# Fitting a minibinder to a hemerythrin-like protein

A protein surface that mixes charged side chains with exposed aromatic rings makes two demands on a partner. The rings offer nonpolar area to bury, while the polar groups beside them need new hydrogen bonds or opposite charges to replace the water they lose. The helical site considered here, on a hemerythrin-like domain-containing protein from Azoarcus taiwanensis, poses this problem for an 83-residue minibinder.

Target sequence: MWNKSLETGIRELDLQHQELLEIANELERCVNDGNPHRAWQEVLPRLSGYALFHFATEENLLIGLPSVAKELAAHIAEHRTFATKVEELRTSAPDLDGLREFIDYLQKWLVAHIGHSDQALVALVSAAHRTCKNRTA

Starting binder: PSEIERDYRRIMSSDLSEEAENRLYRVYLRRYFEFVGHGVVLDDEDRRILDRAQRAVREEGDMRGFLRRAFRLLLRLERKAAQ

Backbone model:
């Protein structure tokens, strides 16, 4: 699931993205290996907590930047969409088919978010760092 | 000495390859979330250490500087968890 086209160039984000996708792969493996109980009780809560941490990392990179309020709000909205879907799953107690549908959604959502929205975020951060360095240098 | 302390000593005493740094970063995140998930609460000094660690990598590109501070934080959390 991870591949080089998903790299943002910010080492911290790239490492977090790799771990997030690995947790998503673990969730799928648990279900495919016949352990939906472990997927539900152990892996999904870990994914949820890690995703919130990762999203805060991205939001904090934008919060300190001037003139990106619209982009920050859009990024927060995407993160809230994901968090809402995870919360709906956690409260619904899905059967095996529902869990598989969620895993497919999750994997597609993560790849799209990392490959598109996070690339745009990194471009903004990089541009601001050049401006900031020029001003303080 | 614990595994965290051994990793901390390695970080403080040796040059690390990029691969070793990446592996230690992921170890840090897994251990951090284990402590927080177990109910360990960060105090104000813990939050300052974390903030300084994050700035080292974000502002300076200094992953080793991040890891030094991050593993110091893990040692503090480990002590709290042992109480």
């Amino acid at each position: 699931m991870w591949n080089k086209s998903l790299e943002t160039g910010i080492r911290e984000l790239d490492l977090q993205h790799q771990e997030l996708l690995e947790i998503a792969n673990e969730l799928e493996r648990c279900v495919n290996d016949g352990n939906p109980h472990r997927a539900w009780q152990e892996v999904l809560p870990r994914l949820s907590g890690y995703a919130l941490f990762h999203f805060a990392t991205e939001e904090n990179l934008l919060i300190g930047l001037p003139s990106v309020a619209k982009e920050l709000a859009a990024h927060i909205a995407e993160h809230r969409t994901f968090a809402t879907k995870v919360e709906e799953l956690r409260t619904s107690a899905p059967d095996l088919d529902g869990l598989r549908e969620f895993i497919d959604y999750l994997q597609k959502w993560l790849v799209a978010h990392i490959g598109h929205s996070d690339q745009a975020l990194v471009a903004l951060v990089s541009a601001a760092h050049r401006t900031c360095k020029n001003r303080t240098a | 000495p614990s595994e965290i302390e051994r990793d901390y000593r390695r970080i403080m005493s040796s040059d690390l390859s990029e691969e070793a740094e990446n592996r230690l970063y992921r170890v840090y995140l897994r251990r951090y979330f284990e402590f927080v998930g177990h109910g360990v609460v960060l105090d104000d000094e813990d939050r300052r250490i974390l903030d300084r660690a994050q700035r080292a990598v974000r502002e300076e590109g200094d992953m080793r500087g991040f890891l030094r501070r991050a593993f110091r934080l893990l040692l503090r959390l480990e002590r709290k968890a042992a109480q």

All structures and outcomes here are computed predictions, plausible but unverified by experiment.

The starting binder makes most of its contacts through its second helix. One end meets the target's Arg11, the middle lies against Glu12, Leu15, Gln16 and Glu19, and the far end reaches the target's Tyr50 and Phe53. Each variant adds one mutation to the reference, meaning the best design so far, and that mutation is carried forward only if the variant becomes the new reference.

## The middle of helix 2

Histidine in place of Tyr25 on the binder sends predicted binding far below that of the reference. The tyrosine rests against the target's Glu12, Leu15 and Gln16 and hydrogen-bonds to Gln16. With histidine, the model finds no reliable bound arrangement. Histidine is also aromatic and can form hydrogen bonds, but it is probably too short to do both jobs here.

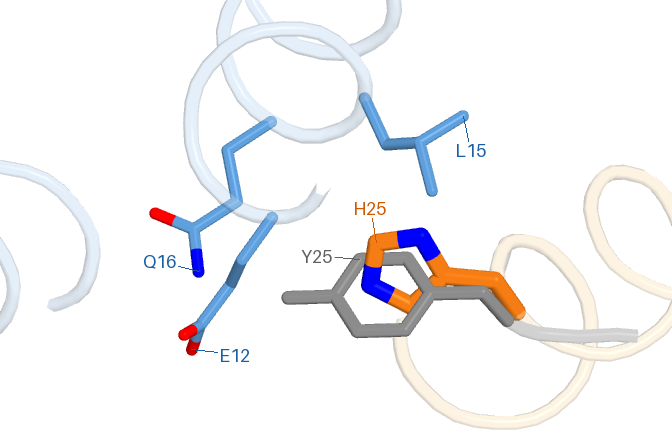
Histidine (orange) in place of binder Tyr25 (gray), overlaid on the earlier design's pose beside the target's Glu12, Leu15 and Gln16 (blue). Each close-up shows one of several predicted models, with close polar atoms joined by dashes; the text goes by what most predictions agree on, which may be fewer bonds.

With leucine in place of the binder's Tyr25, we'd expect binding to be much weaker than the reference's. Again the complex has no dependable placement. Leucine offers nonpolar bulk, but it lacks a flat ring and cannot hydrogen-bond to the target's Gln16 through its side chain, so greasiness alone seems insufficient.

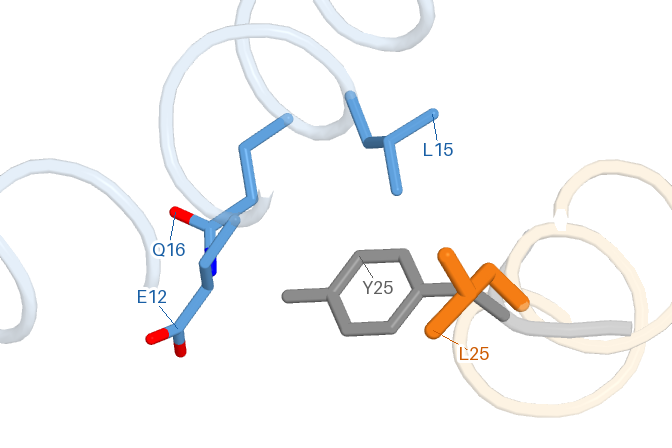
Leucine in place of binder Tyr25, overlaid on the earlier design's pose with target Glu12, Leu15 and Gln16.

## Around the target's aromatic patch

Phenylalanine in place of the binder's Tyr28 looks like a large improvement in the model, and this variant becomes the reference. Neither ring touches the target consistently, so direct contacts do not explain the gain. Elsewhere, binder Arg26 now leans on target Leu15, binder Gln54 meets target Phe53, and binder Arg58 trades its salt bridge with target Glu12 for packing against Asn60. Removing the hydroxyl may let the binder's helices settle differently.

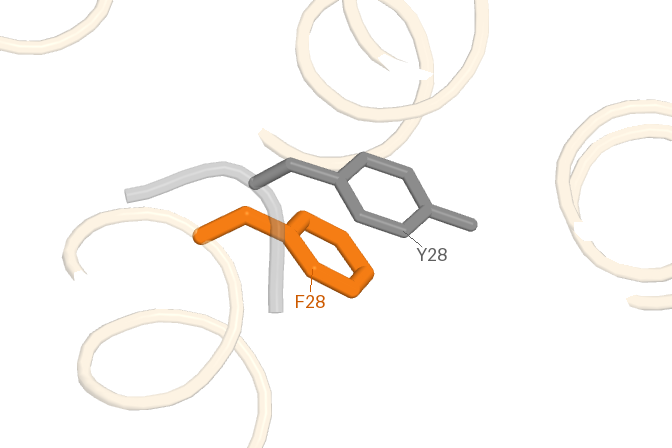
Phenylalanine in place of binder Tyr28, with no target residue near enough to draw.

Arginine in place of the binder's Tyr32 is predicted to lower affinity. The tyrosine has no persistent contact with the target, whereas the arginine reaches the target's Phe53. However, the binder's Gln54 leaves that ring, and its Arg58 returns from target Asn60 to Glu12. A new contact can evidently come at the expense of others.

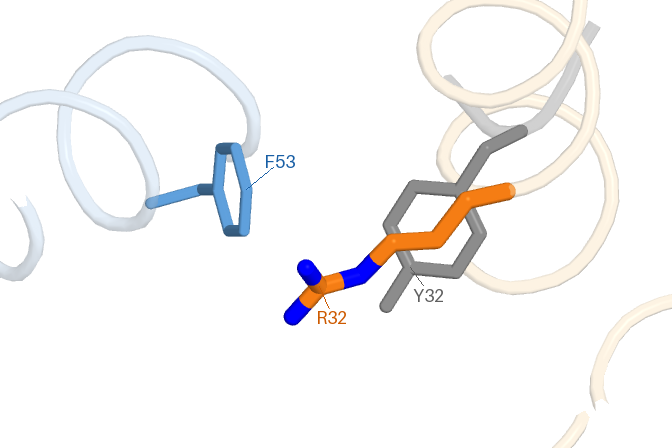
Arginine in place of binder Tyr32, shown with target Phe53.

Glycine in place of Phe33 on the binder raises computed binding sharply, giving a new reference that also retains Phe28. The ring at position 33 lies against the target's Gly49, Tyr50 and Phe53, while glycine only grazes Pro45, Arg46, Gly49 and Tyr50. In exchange, the binder's Phe28 and Tyr32 both reach target Phe53, and its Val36 settles onto target Gly49.

Glycine usually destabilizes a helix, and removing a contacting ring usually costs binding energy. The likely explanation is that Phe33 acts as a spacer, and its removal lets several neighbors approach the target.

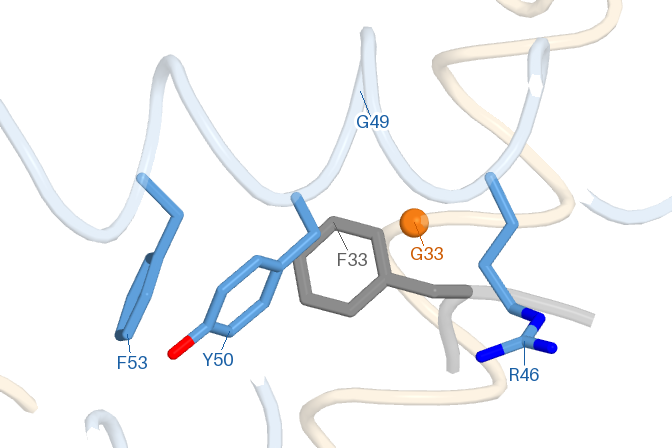
Glycine in place of binder Phe33, shown with target Arg46, Gly49, Tyr50 and Phe53.

## The ends of helix 2

For the variant with isoleucine in place of the binder's Asn22, we'd expect weaker binding than the reference's. Asparagine hydrogen-bonds to the target's Arg11 and nestles against Leu15, but isoleucine only brushes them. The backbone hydrogen bond between binder Glu18 and target Arg11 also disappears, as do the salt bridges from binder Arg26 and Arg30 to target Glu19. The small amide appears to help position this whole stretch.

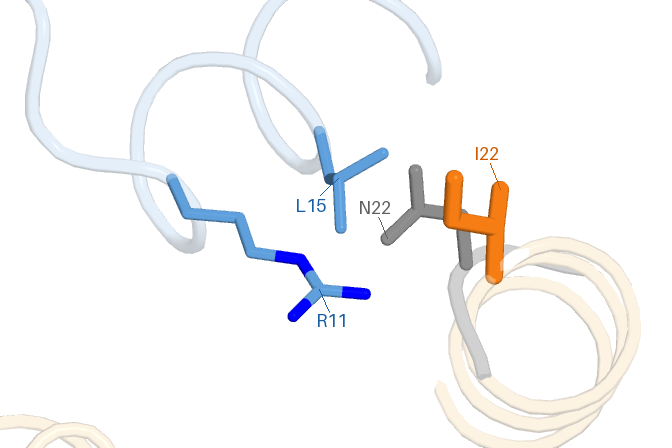
Isoleucine in place of binder Asn22, shown with target Arg11 and Leu15.

Aspartate in place of the binder's Glu18 looks like a wash in the prediction, so the reference stands. Both residues make a backbone hydrogen bond with the target's Arg11, and shortening the side chain by one carbon leaves it intact.

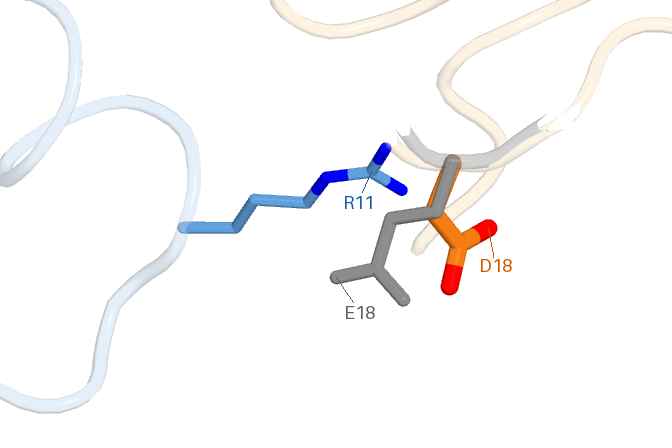
Aspartate in place of binder Glu18, shown with target Arg11.

Asparagine in place of the binder's His38 is modelled as preserving affinity, and is not carried forward. At the opposite end of helix 2, the histidine hydrogen-bonds to the backbone of target Gln41 and rests on Pro45. Asparagine scarcely reaches either, which suggests that these edge contacts contribute little.

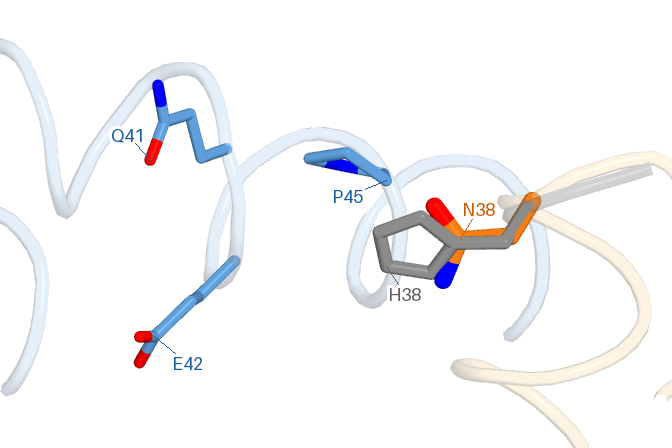
Asparagine in place of binder His38, shown with target Gln41, Glu42 and Pro45.

## The side chains surrounding target Phe53

Tyrosine in place of Phe66, on the binder's fourth helix, brings predicted binding down relative to the reference. Phenylalanine sits against the target's Phe53, while tyrosine makes only glancing contact. The binder also loses the backbone hydrogen bond from Gly37 to target Arg90, along with the packing of His38 on target Pro45 and Gln54 on target Phe53. The added hydroxyl may be hard to accommodate among nonpolar neighbors.

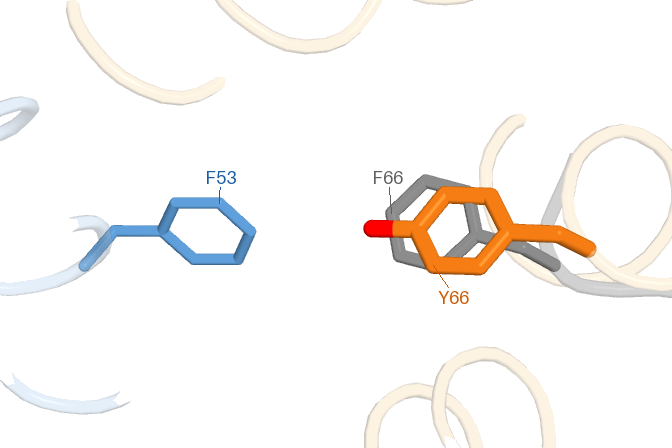
Tyrosine in place of binder Phe66, shown with target Phe53.

With arginine in place of the binder's Tyr32, now alongside Gly33, we'd expect far weaker binding than the reference's. In this background the tyrosine already contacts the target's Phe53, so arginine's contact there adds nothing new. Meanwhile, binder Val36 leaves target Gly49, and the hydrogen bonds from binder Gly37 and His38 to target Arg90 and Gln41 break. The larger penalty this time may reflect the tyrosine's having become part of the interface.

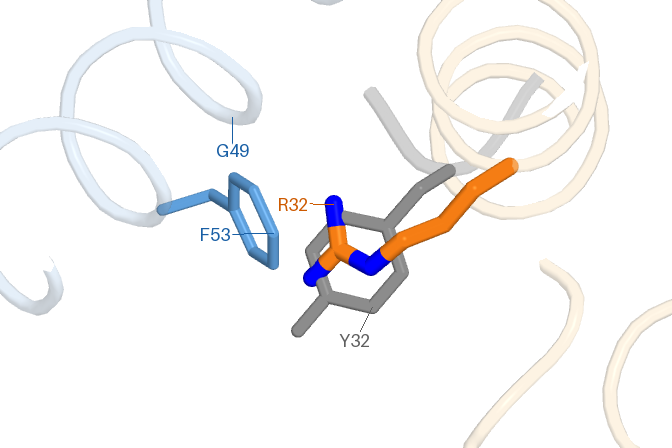
Arginine in place of binder Tyr32, shown with target Gly49 and Phe53.

Isoleucine in place of the binder's Tyr32 looks like a long step backward in the model. It gives up the tyrosine's contact with the target's Phe53 and finds no stable substitute. Binder Phe66 loses that ring too, and binder Glu18 loses its backbone hydrogen bond with target Arg11. Since neither a long, charged chain nor a short, branched one serves here, the position seems to suit a broad ring.

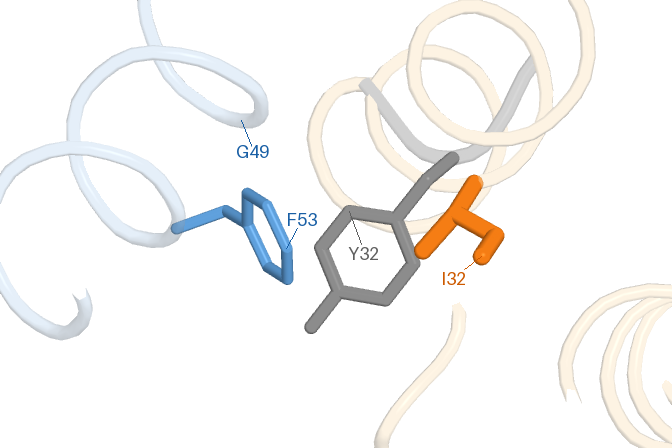
Isoleucine in place of binder Tyr32, shown with target Gly49 and Phe53.

Arginine in place of Gln54, on the binder's third helix, is predicted to leave affinity about the same, and the reference is unchanged. Arginine keeps the packing against target Phe53 and adds hydrogen bonds to that residue's backbone and to Thr57. However, the salt bridge between binder Arg30 and target Glu19 is lost. The changes may cancel, and exposed hydrogen bonds often gain little over those made with water.

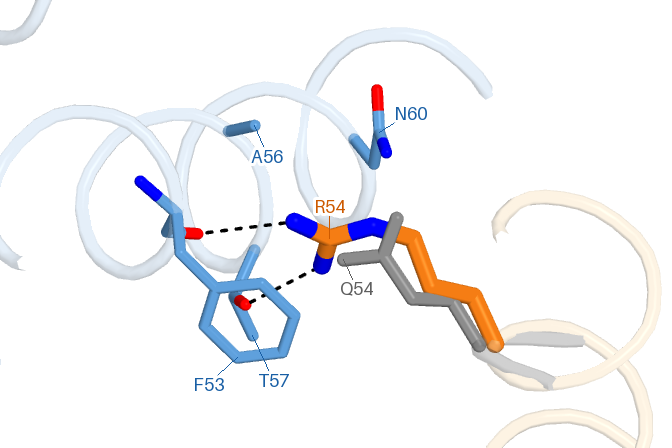
Arginine in place of binder Gln54, shown with target Phe53, Ala56, Thr57 and Asn60.

## Along the target's Arg11 to Gln16 stretch

Glutamine in place of Glu18 on the binder leaves computed binding level with the reference and is not adopted. The backbone hydrogen bond with target Arg11 persists, joined by some packing against that arginine. Taken with the aspartate result, this suggests that neither exact length nor negative charge matters much here.

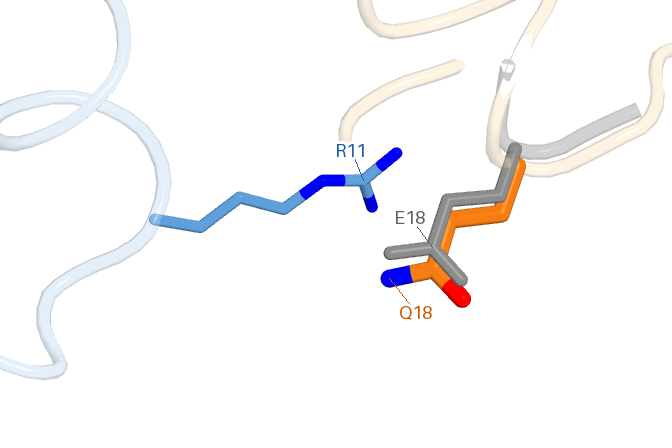
Glutamine in place of binder Glu18, shown with target Arg11.

For leucine in place of the binder's Tyr25, this time with Phe28 and Gly33 present, we'd expect much weaker binding than the reference's. The tyrosine still spans the target's Glu12, Leu15 and Gln16, and without it the model cannot place the binder with confidence. The tighter packing around target Phe53 apparently cannot compensate.

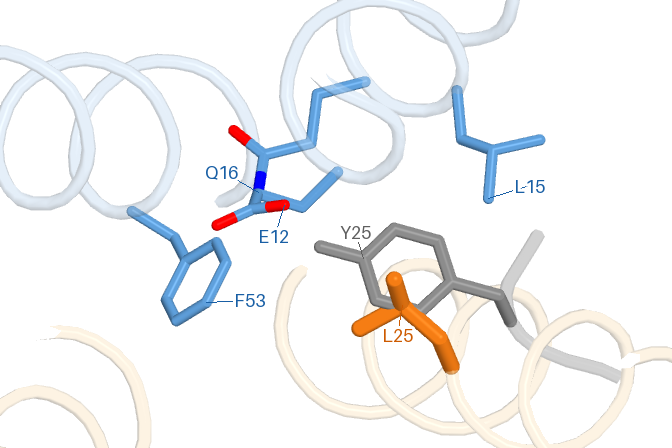
Leucine in place of binder Tyr25, shown with target Glu12, Leu15, Gln16 and Phe53.

Arginine in place of the binder's Tyr25 looks like a major setback in the prediction. It could in principle pair with the target's Glu12 or hydrogen-bond to Gln16, yet no convincing complex emerges. Reach and polarity seem inadequate without the tyrosine's rigid ring.

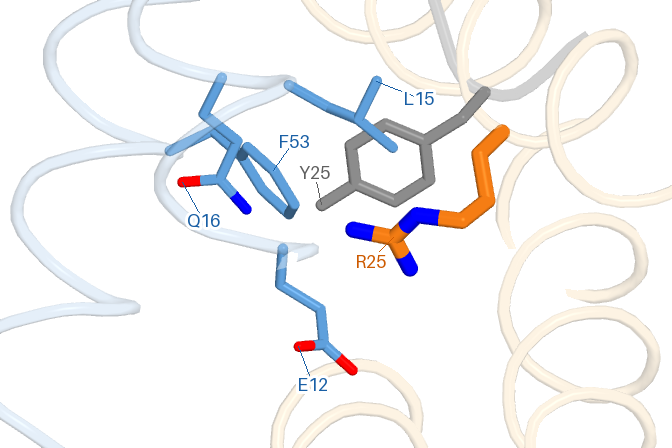
Arginine in place of binder Tyr25, shown with target Glu12, Leu15, Gln16 and Phe53.

Glutamine in place of the binder's Glu21 is modelled as affinity-preserving, so the reference stays. A hydrogen bond replaces the salt bridge to the target's Arg11, suggesting that a neutral polar partner is enough there.

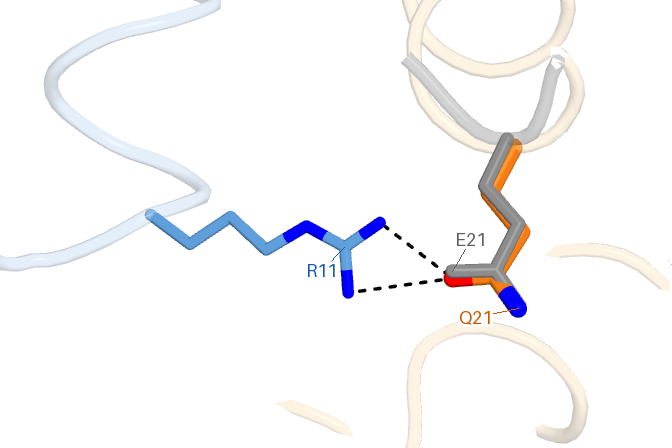
Glutamine in place of binder Glu21, shown with target Arg11.

## What this target wants from a binder

The best design overall carries two mutations, phenylalanine in place of Tyr28 and glycine in place of Phe33. It has a confidently modelled interface and is predicted to bind far better than the starting binder.

Final binder: PSEIERDYRRIMSSDLSEEAENRLYRVFLRRYGEFVGHGVVLDDEDRRILDRAQRAVREEGDMRGFLRRAFRLLLRLERKAAQ

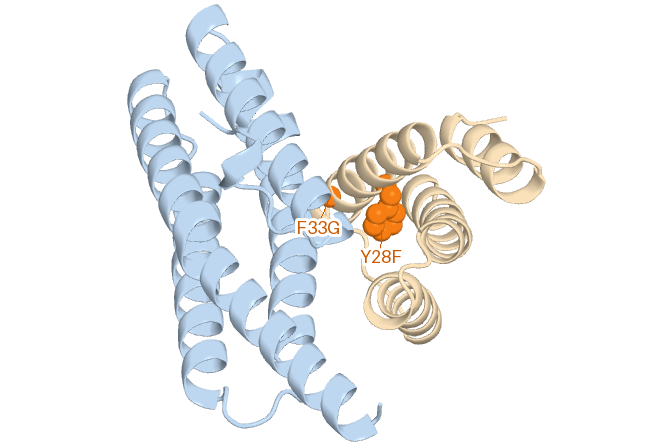
The whole final complex, with the target in pale blue, the binder in pale orange and the side chains that differ from the start as orange spheres.

The predictions favor tyrosine at binder position 25, where it covers the target's Glu12, Leu15 and Gln16 and makes a hydrogen bond. Histidine, leucine and arginine all fare very poorly, although these variants do not separate the value of the ring from that of its hydroxyl.

They also favor surrounding the target's Phe53 with the binder's Phe28, Tyr32 and Phe66, supported by Leu29, Leu50 and Gln54. Glycine at binder position 33 appears to make room for this cluster. Avoid a bulky ring at 33, an added hydroxyl at 28 or 66, and arginine or isoleucine at 32.

Near the target's Arg11, the predictions favor a small hydrogen-bonding side chain, asparagine, over isoleucine at binder position 22. The binder's Arg26 and Arg30 supply positive charge opposite the target's Glu19, though neither is varied here. Binder positions 18, 21, 38 and 54 tolerate the polar substitutions tried, without a predicted gain. Overall, the modelled target rewards a close fit around its Phe53 more than extra polar contacts at the edges.